Editing a nanobody against a dynein light chain

A glutamate on a helix stood out at this site on the dynein light chain of Didymodactylos carnosus, because the starting nanobody reached it from both CDR1 and CDR3. The binding effects described here, like the structures behind them, were all computed and none was measured.

Target sequence: MSSIKSTSSSHVKASEMNSRMEQDAVEVAREALSRASSEREAAEHIKRHFDQKHRPNNWSCIVGRNFGSYVSYAQDHFINFSVGPTDVLLFRNS

Starting nanobody: DVQLVESGGGLVQPGGSLRLSCAASESIINKYRMAWYRQGPGEQRELVAVIYYNGGIKYADSVKGRFTISRDNAKNMVYLLMSNLRPEDTAVYYCNRRRDDPWGQGTQVTVSS

The two are predicted to dock like this:
């Protein structure tokens, strides 16, 4: 496994996504976290990307550190991962 | 990247039992939904059982009450305990984590007298 010098490492904590969608989630999260001025802004960027690219448009995203979560989600549309010290929860509402 | 290897298949008489195993090359069994599929001769691959990352379980109607999916996170293993086997359960069985991951070689289960 190679590391990318310009980005923090990412680690999947739980996933019920296919590999294409999982890769997209990680990539957009890295971009959003590198550019956003706040965790809320990063979460909005990720959510909007998924709404546009992965229909239907009913995605939710939470970005932060040291949070617990337990949510309902549409089958096969859930991921929880980290980018560096930041946790991202991304799922589509059912 | 992650390799999944199926084993435990064989020839068994109707009414018999087998336990299939799916060994993962990395410690990922509790992070992903894991599923068993099967493909009989001339048939399309079909879902048999799913265990979700949070422990929820779902079975195909054709195997409900006869098959049990489980996992052992310490051993990086997913299991399918098959009981009361029938000739129509004859198939190659595959384990899988992400729907678009490549399929392994599978393990053959043959139920005949």
């Amino acid at each position: 496994m190679s590391s990318i010098k310009s980005t923090s490492s990412s680690h999947v904590k739980a996933s019920e996504m296919n590999s294409r969608m999982e890769q997209d989630a990680v990539e957009v999260a890295r971009e959003a976290l590198s550019r956003a001025s706040s965790e809320r802004e990063a979460a909005e960027h990720i959510k909007r990307h998924f709404d546009q690219k992965h229909r239907p448009n009913n995605w939710s995203c939470i970005v932060g550190r040291n949070f617990g979560s337990y949510v309902s989600y549409a089958q096969d549309h859930f991921i929880n991962f980290s980018v560096g010290p930041t946790d991202v929860l991304l799922f589509r509402n059912s | 990247d992650v390799q999944l290897v199926e084993s435990g298949g064989g020839l068994v008489q109707p009414g018999g039992s087998l336990r299939l195993s799916c060994a993962a090359s990395e410690s990922i069994i509790n992070k992903y939904r894991m599923a068993w599929y099967r493909q009989g001769p001339g048939e399309q691959r079909e879902l048999v059982a799913v265990i979700y990352y949070n422990g929820g379980i779902k079975y195909a109607d054709s195997v409900k009450g006869r098959f049990t999916i489980s996992r052992d996170n310490a051993k990086n293993m997913v299991y399918l305990l098959m009981s009361n086997l029938r000739p129509e359960d004859t198939a190659v069985y595959y384990c899988n984590r992400r729907r678009d991951d490549p399929w392994g070689q599978g393990t053959q289960v043959t139920v005949s007298s």

Numbering runs sequentially along each chain, without an antibody scheme. The glutamate was target E22, and the site ran from a strand (V12 to S15) through a loop (E16 to N18) into its helix, with a second patch around Y73, Q75 and D76. The binder's K31 and Y32 lay along the strand, R33, Y52 and Y53 gathered around target E16, R98 and D100 met the start of the helix, and R99 paired with target D76. Each step was made on the best design so far, called the template, and compared with it.

Step 1. G56K, in CDR2, gave a better predicted binder and was carried forward. Neither the glycine nor the lysine held a steady contact with the target, so the contacts did not explain the gain. Added positive charge may have suited a site with several acidic residues.

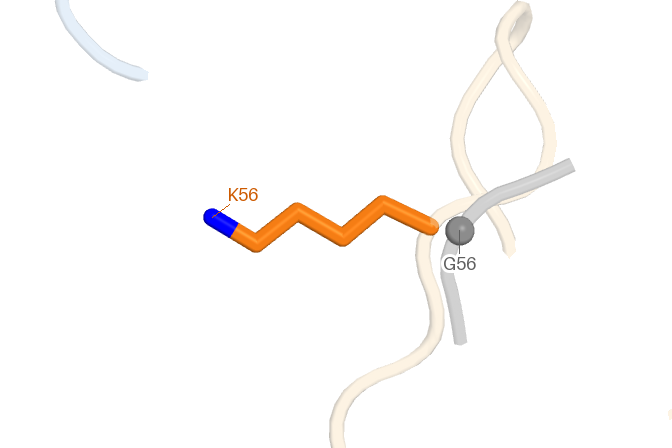
G56K, with no target residue near enough to draw; close-ups show the old side chain in gray, the new one in orange and target residues in blue. Here and below, any dashes link polar atoms that lie close in one sampled model; the text follows the consensus of the predictions, so the two can differ.

Step 2. R98S, in CDR3, was predicted to bind far more weakly and was dropped. The arginine had rested against target N18 and S19 and formed a salt bridge with E22. With serine, no reliable pose emerged. A short, neutral side chain could presumably supply neither the reach nor the charge.

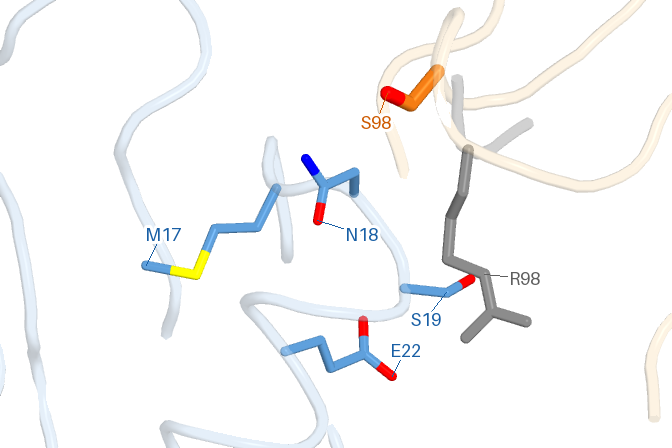
R98S with target M17, N18, S19 and E22.

Step 3. With Y32D, in CDR1, predicted affinity decreased sharply, and the tyrosine stayed. It had lain against target V12, S15 and E22 and hydrogen-bonded to E22. The aspartate variant could not be placed with confidence. The edit removed a broad ring and put a negative charge near a glutamate, and either could have hurt.

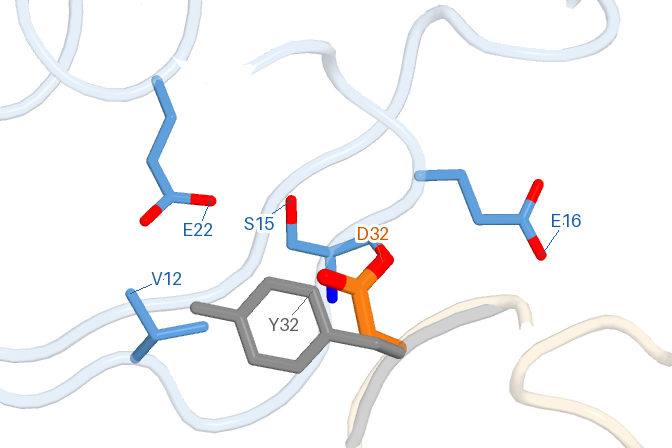
Y32D laid onto the template's pose, with target V12, S15, E16 and E22.

Step 4. D100F, in CDR3, made the modelled interaction much weaker and was discarded. The aspartate had nestled against target N18 and S19, hydrogen-bonding to S19 and to the backbone of S19 and R20. Backbone NH groups at the start of a helix are natural partners for a carboxylate. Phenylalanine cannot accept those bonds, which may be why its pose was left uncertain.

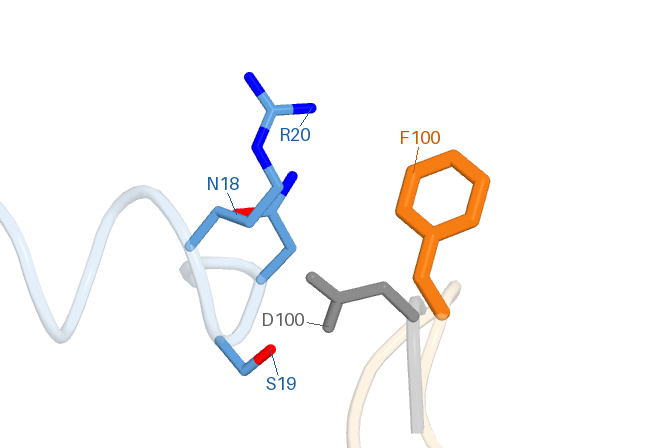
D100F laid onto the template's pose, with target N18, S19 and R20.

Step 5. Y52I, in CDR2, increased predicted affinity and joined G56K in the template. The tyrosine had touched target E16 and Q75, whereas isoleucine touched only E16. The ring and its contact with Q75 were evidently dispensable. A compact aliphatic side chain may have fitted better against the carbon stem of E16.

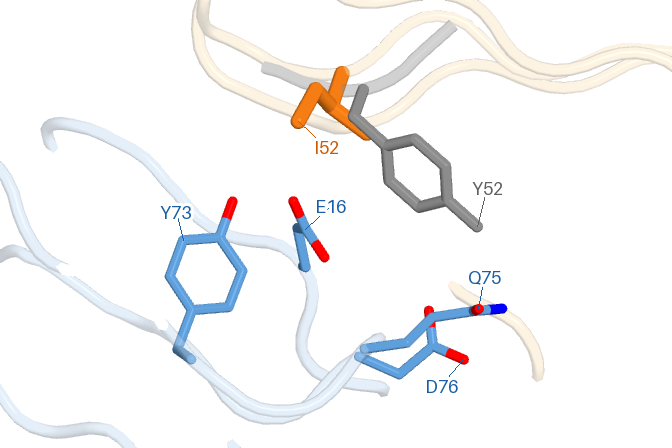
Y52I with target E16, Y73, Q75 and D76.

Step 6. Y53N, also in CDR2, left predicted binding about the same, so the template was unchanged. The tyrosine had leaned on target A14, Y73 and F78, while asparagine reached only A14. Giving up the aromatic neighbours at no clear cost suggested that they had contributed little overall.

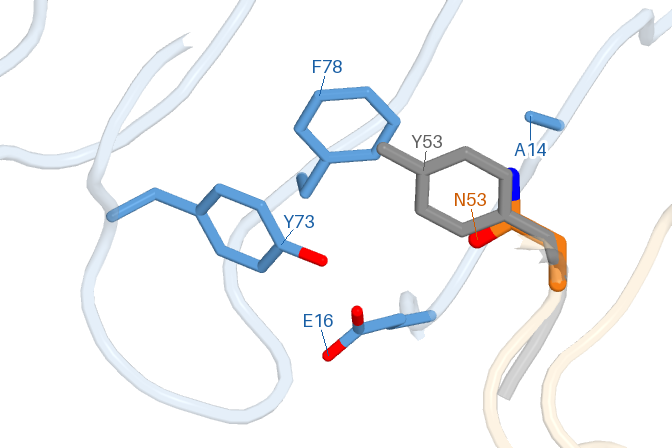
Y53N with target A14, E16, Y73 and F78.

Step 7. Y53S was predicted to bind more tightly and was adopted. Like asparagine, serine kept the contact with target A14 and gave up Y73 and F78, so the contacts did not distinguish the two. Its smaller size may have let CDR2 settle more easily beside the strand.

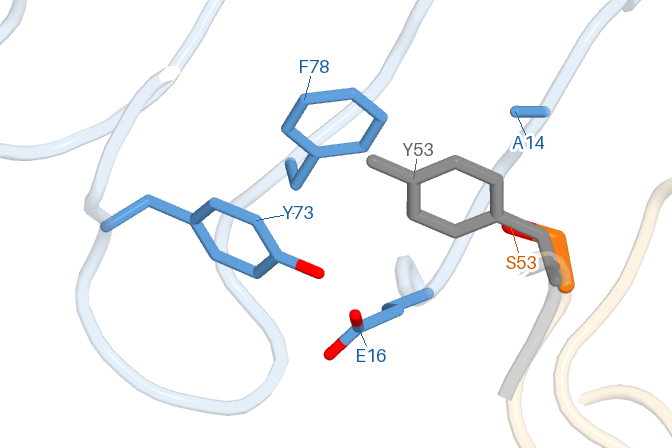
Y53S with target A14, E16, Y73 and F78.

Step 8. Y32R+S53W produced a far poorer predicted binder, and neither edit was kept. R32 stayed against target V12 and formed a salt bridge with E22, but lost the tyrosine's contact with S15. W53 extended beyond target A14 to E16 and F78 and hydrogen-bonded to Y73. The pose moved, too. Binder R97 picked up E22 and the M17 backbone, R98 left S19 and E22 for the E16 backbone, and R99 lost its salt bridge with D76. The new contacts apparently did not make up for the old arrangement, although this step could not apportion the loss between the edits.

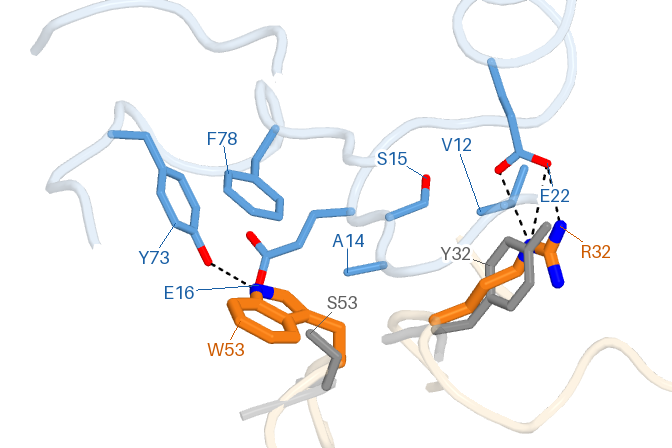
Y32R+S53W with target V12, A14, S15, E16, E22, Y73 and F78.

Step 9. D101L, in CDR3, scored far below the template in the prediction and was set aside. The aspartate had only grazed target S19, yet the leucine variant had no dependable pose. So light a contact did not account for the loss. D101 may have helped to shape the arginine-rich loop that presented R98 and D100.

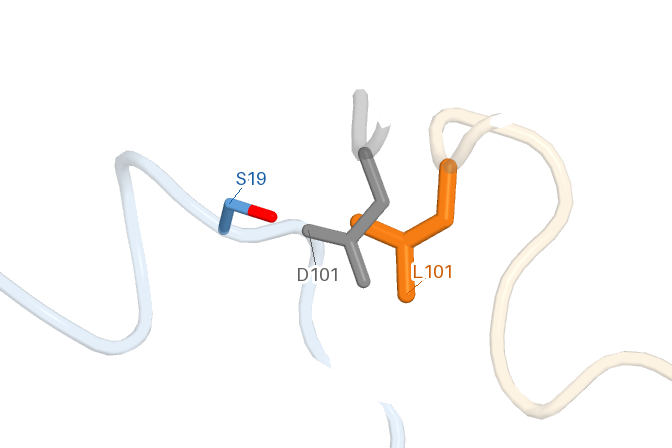
D101L with target S19.

Step 10. Y32V weakened the modelled interaction greatly and was not retained. No trustworthy pose replaced the one in which tyrosine spanned target V12, S15 and E22. Valine brought no negative charge, so repulsion could not be the whole story at this position. Being nonpolar was not enough either, perhaps because valine is short and has no hydrogen-bond donor in its side chain.

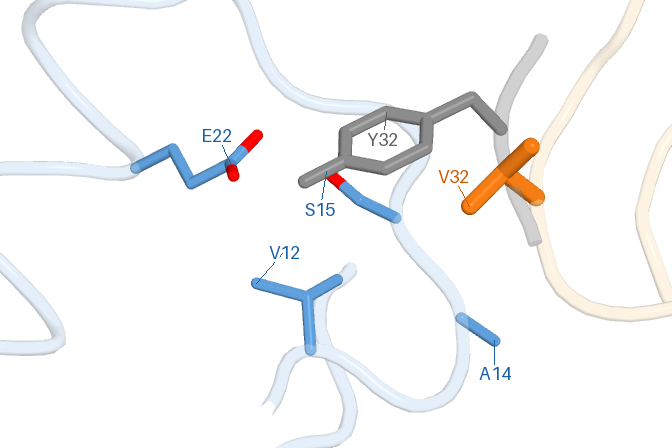
Y32V with target V12, A14, S15 and E22.

Step 11. Y32T was likewise a much poorer predicted binder, and the template stood. Its placement on the target was unresolved. Threonine does carry a hydroxyl, but close to the backbone, probably too far back to meet target E22 as the tyrosine had, and it has no ring to cover V12 and S15.

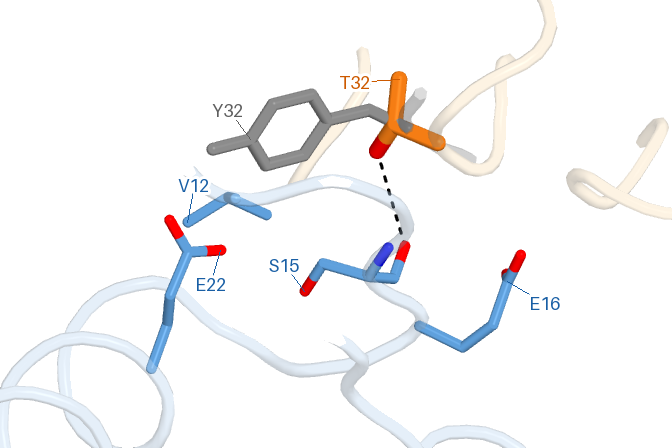
Y32T with target V12, S15, E16 and E22.

Step 12. Predicted affinity fell steeply with R98K, so the arginine remained. Lysine made the same kinds of contact, lying against target N18 and S19 and forming a salt bridge with E22, which left the loss unexplained by contacts alone. Arginine's flat guanidinium group can engage a carboxylate through two nitrogens at once, and that geometry may have mattered beyond the charge.

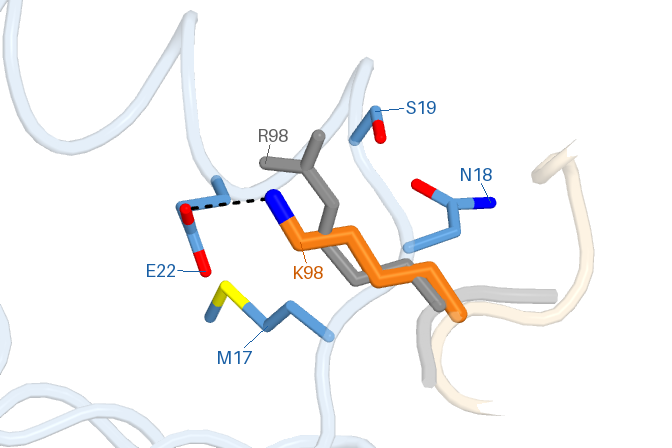
R98K with target M17, N18, S19 and E22.

Step 13. R99Q, in CDR3, made no clear difference to predicted binding and was not taken up. The arginine's salt bridge with target D76 gave way to a faint brush of glutamine against N18 and D76. This ion pair appeared to be worth little, in contrast to the arginine next door. An exposed salt bridge often gains little over leaving both charges in water.

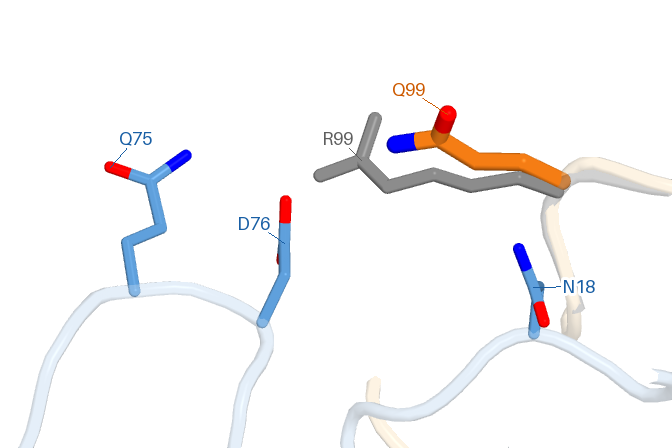
R99Q with target N18, Q75 and D76.

Step 14. Y32I+I52F was predicted to bind much more weakly, and both edits were dropped. In the template, Y32 had spanned target V12, S15 and E22, and I52 had rested on E16. The variant could not be positioned reliably. Losing the tyrosine seemed the likelier cause, given the earlier steps, but phenylalanine at 52 was not tested separately.

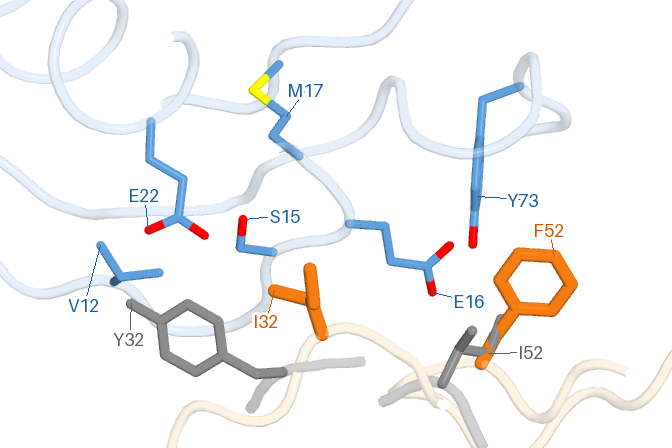
Y32I+I52F with target V12, S15, E16, M17, E22 and Y73.

Step 15. With Y32R alone, the modelled interaction became far weaker, and the edit was rejected. Arginine again touched target V12 and paired with E22 while losing S15, and again the binder shifted. S53 gained hydrogen bonds to target E16 and R97 gained one to the M17 backbone, but I52 came off E16 and R98 lost S19 and E22. Y32R was thus enough to cause a large loss without the tryptophan of step 8. The new arginine may have displaced R98 by competing for the same glutamate.

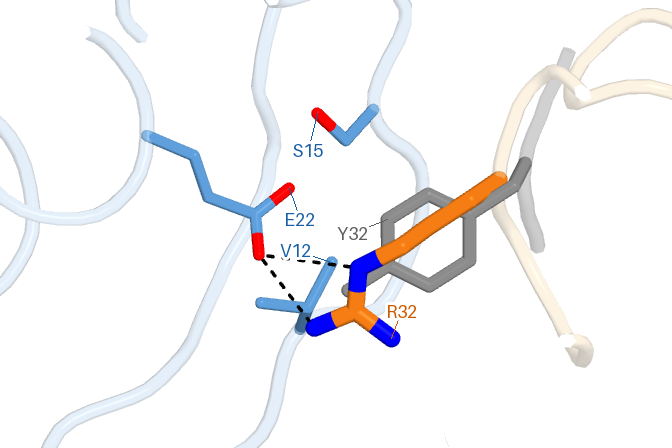
Y32R with target V12, S15 and E22.

Step 16. N54S+K58R, both in CDR2, gave a better predicted binder, which became the template. N54 had only skimmed target Y70, and serine made no lasting contact. At 58, arginine kept the lysine's hydrogen bond to target Q75 and also lay against that residue. The broader contact was a plausible source of the gain, but neither edit was tried alone, so neither could be credited.

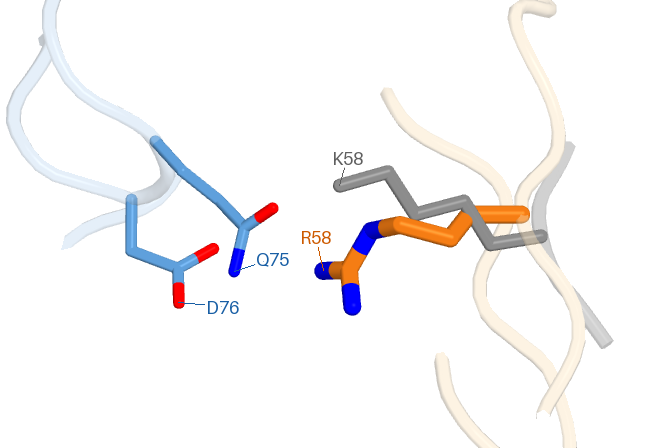
K58R with target Q75 and D76.

Step 17. Y32N lowered predicted affinity by a wide margin and was not carried forward. No convincing pose was found. Asparagine can donate a hydrogen bond, but it probably lacked the length and flat surface to reach target E22 while covering V12 and S15, as the tyrosine had.

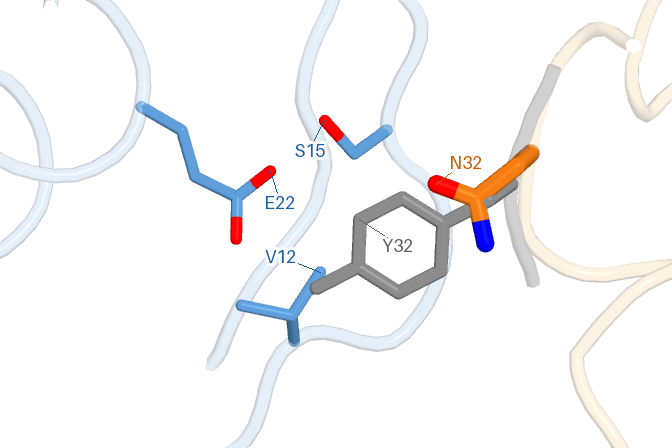
Y32N with target V12, S15 and E22.

Step 18. The prediction for R98K+R99N scored far below the template, which kept both arginines. R98 had held target N18, S19 and E22. In this template, R99 had lain against D76, formed a salt bridge with it and hydrogen-bonded to the E16 backbone. The variant's pose was uncertain. R98K had been very costly by itself in step 12 and could have accounted for the result, leaving the effect of R99N unknown.

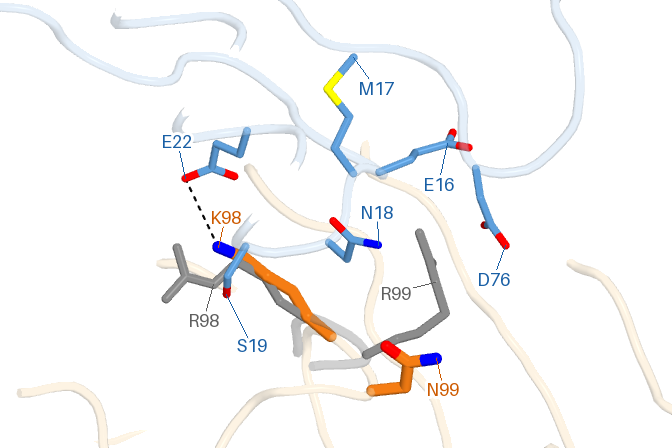
R98K+R99N with target E16, M17, N18, S19, E22 and D76.

Step 19. Y32E was a far poorer predicted binder and was discarded. It too lacked a reliable pose. Glutamate is longer than aspartate, but it offered no ring for target V12 and S15 and would have faced E22 with a like charge in place of a hydroxyl. As with the other replacements here, the loss of the tyrosine's shape and donor together was the simplest reading.

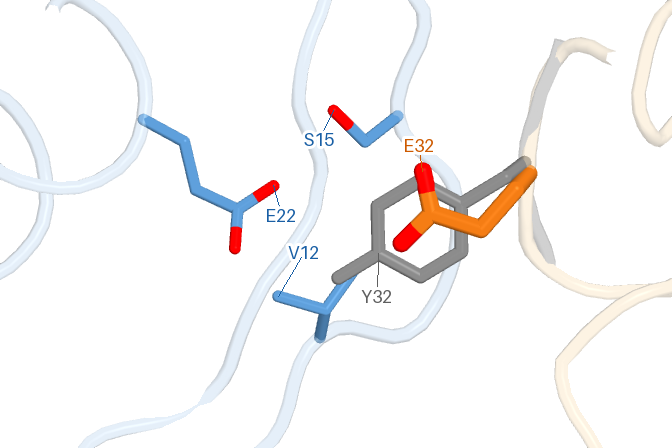
Y32E laid onto the template's pose, with target V12, S15 and E22.

The best design overall was the template from step 16, carrying G56K+Y52I+Y53S+N54S+K58R. It was predicted to bind far more tightly than the starting nanobody, and its interface was modelled with confidence. All the retained edits lay in CDR2.

Final nanobody: DVQLVESGGGLVQPGGSLRLSCAASESIINKYRMAWYRQGPGEQRELVAVIISSGKIRYADSVKGRFTISRDNAKNMVYLLMSNLRPEDTAVYYCNRRRDDPWGQGTQVTVSS

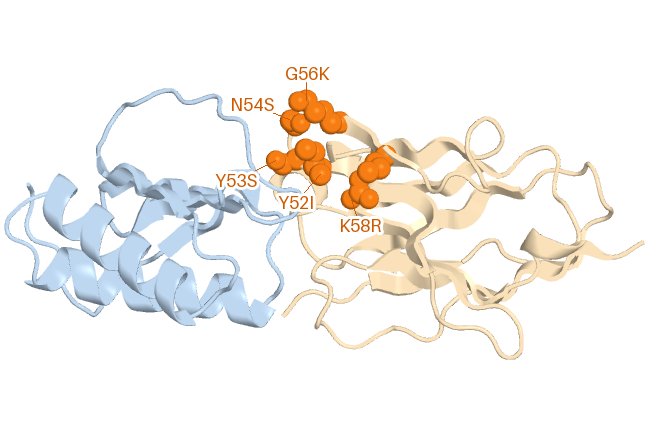
The final complex, with the target in pale blue, the binder in pale orange and the side chains that differ from the start as orange spheres.

For this target, the predictions favored a binder anchored around E22 and the start of its helix. That meant tyrosine at 32 to cover target V12 and S15 and hydrogen-bond to E22, arginine at 98 to pair with E22, and aspartate at 100 to meet the backbone of S19 and R20. Aspartate at 101 was also worth keeping despite its light contact, though 100 and 101 were each tested against only one hydrophobic replacement. Binder K31 and R33 made backbone hydrogen bonds with target S15 in the final model but were never varied, and the arginine at 99 could become glutamine with little predicted effect.

In CDR2, the predictions favored isoleucine at 52 against target E16 and a small serine at 53 against A14, along with lysine at 56 and the pairing of serine at 54 with arginine at 58, the latter beside target Q75. They argued against short or acidic side chains at 32, an arginine there that could compete for E22, serine or even lysine at 98, and hydrophobic replacements for the CDR3 aspartates.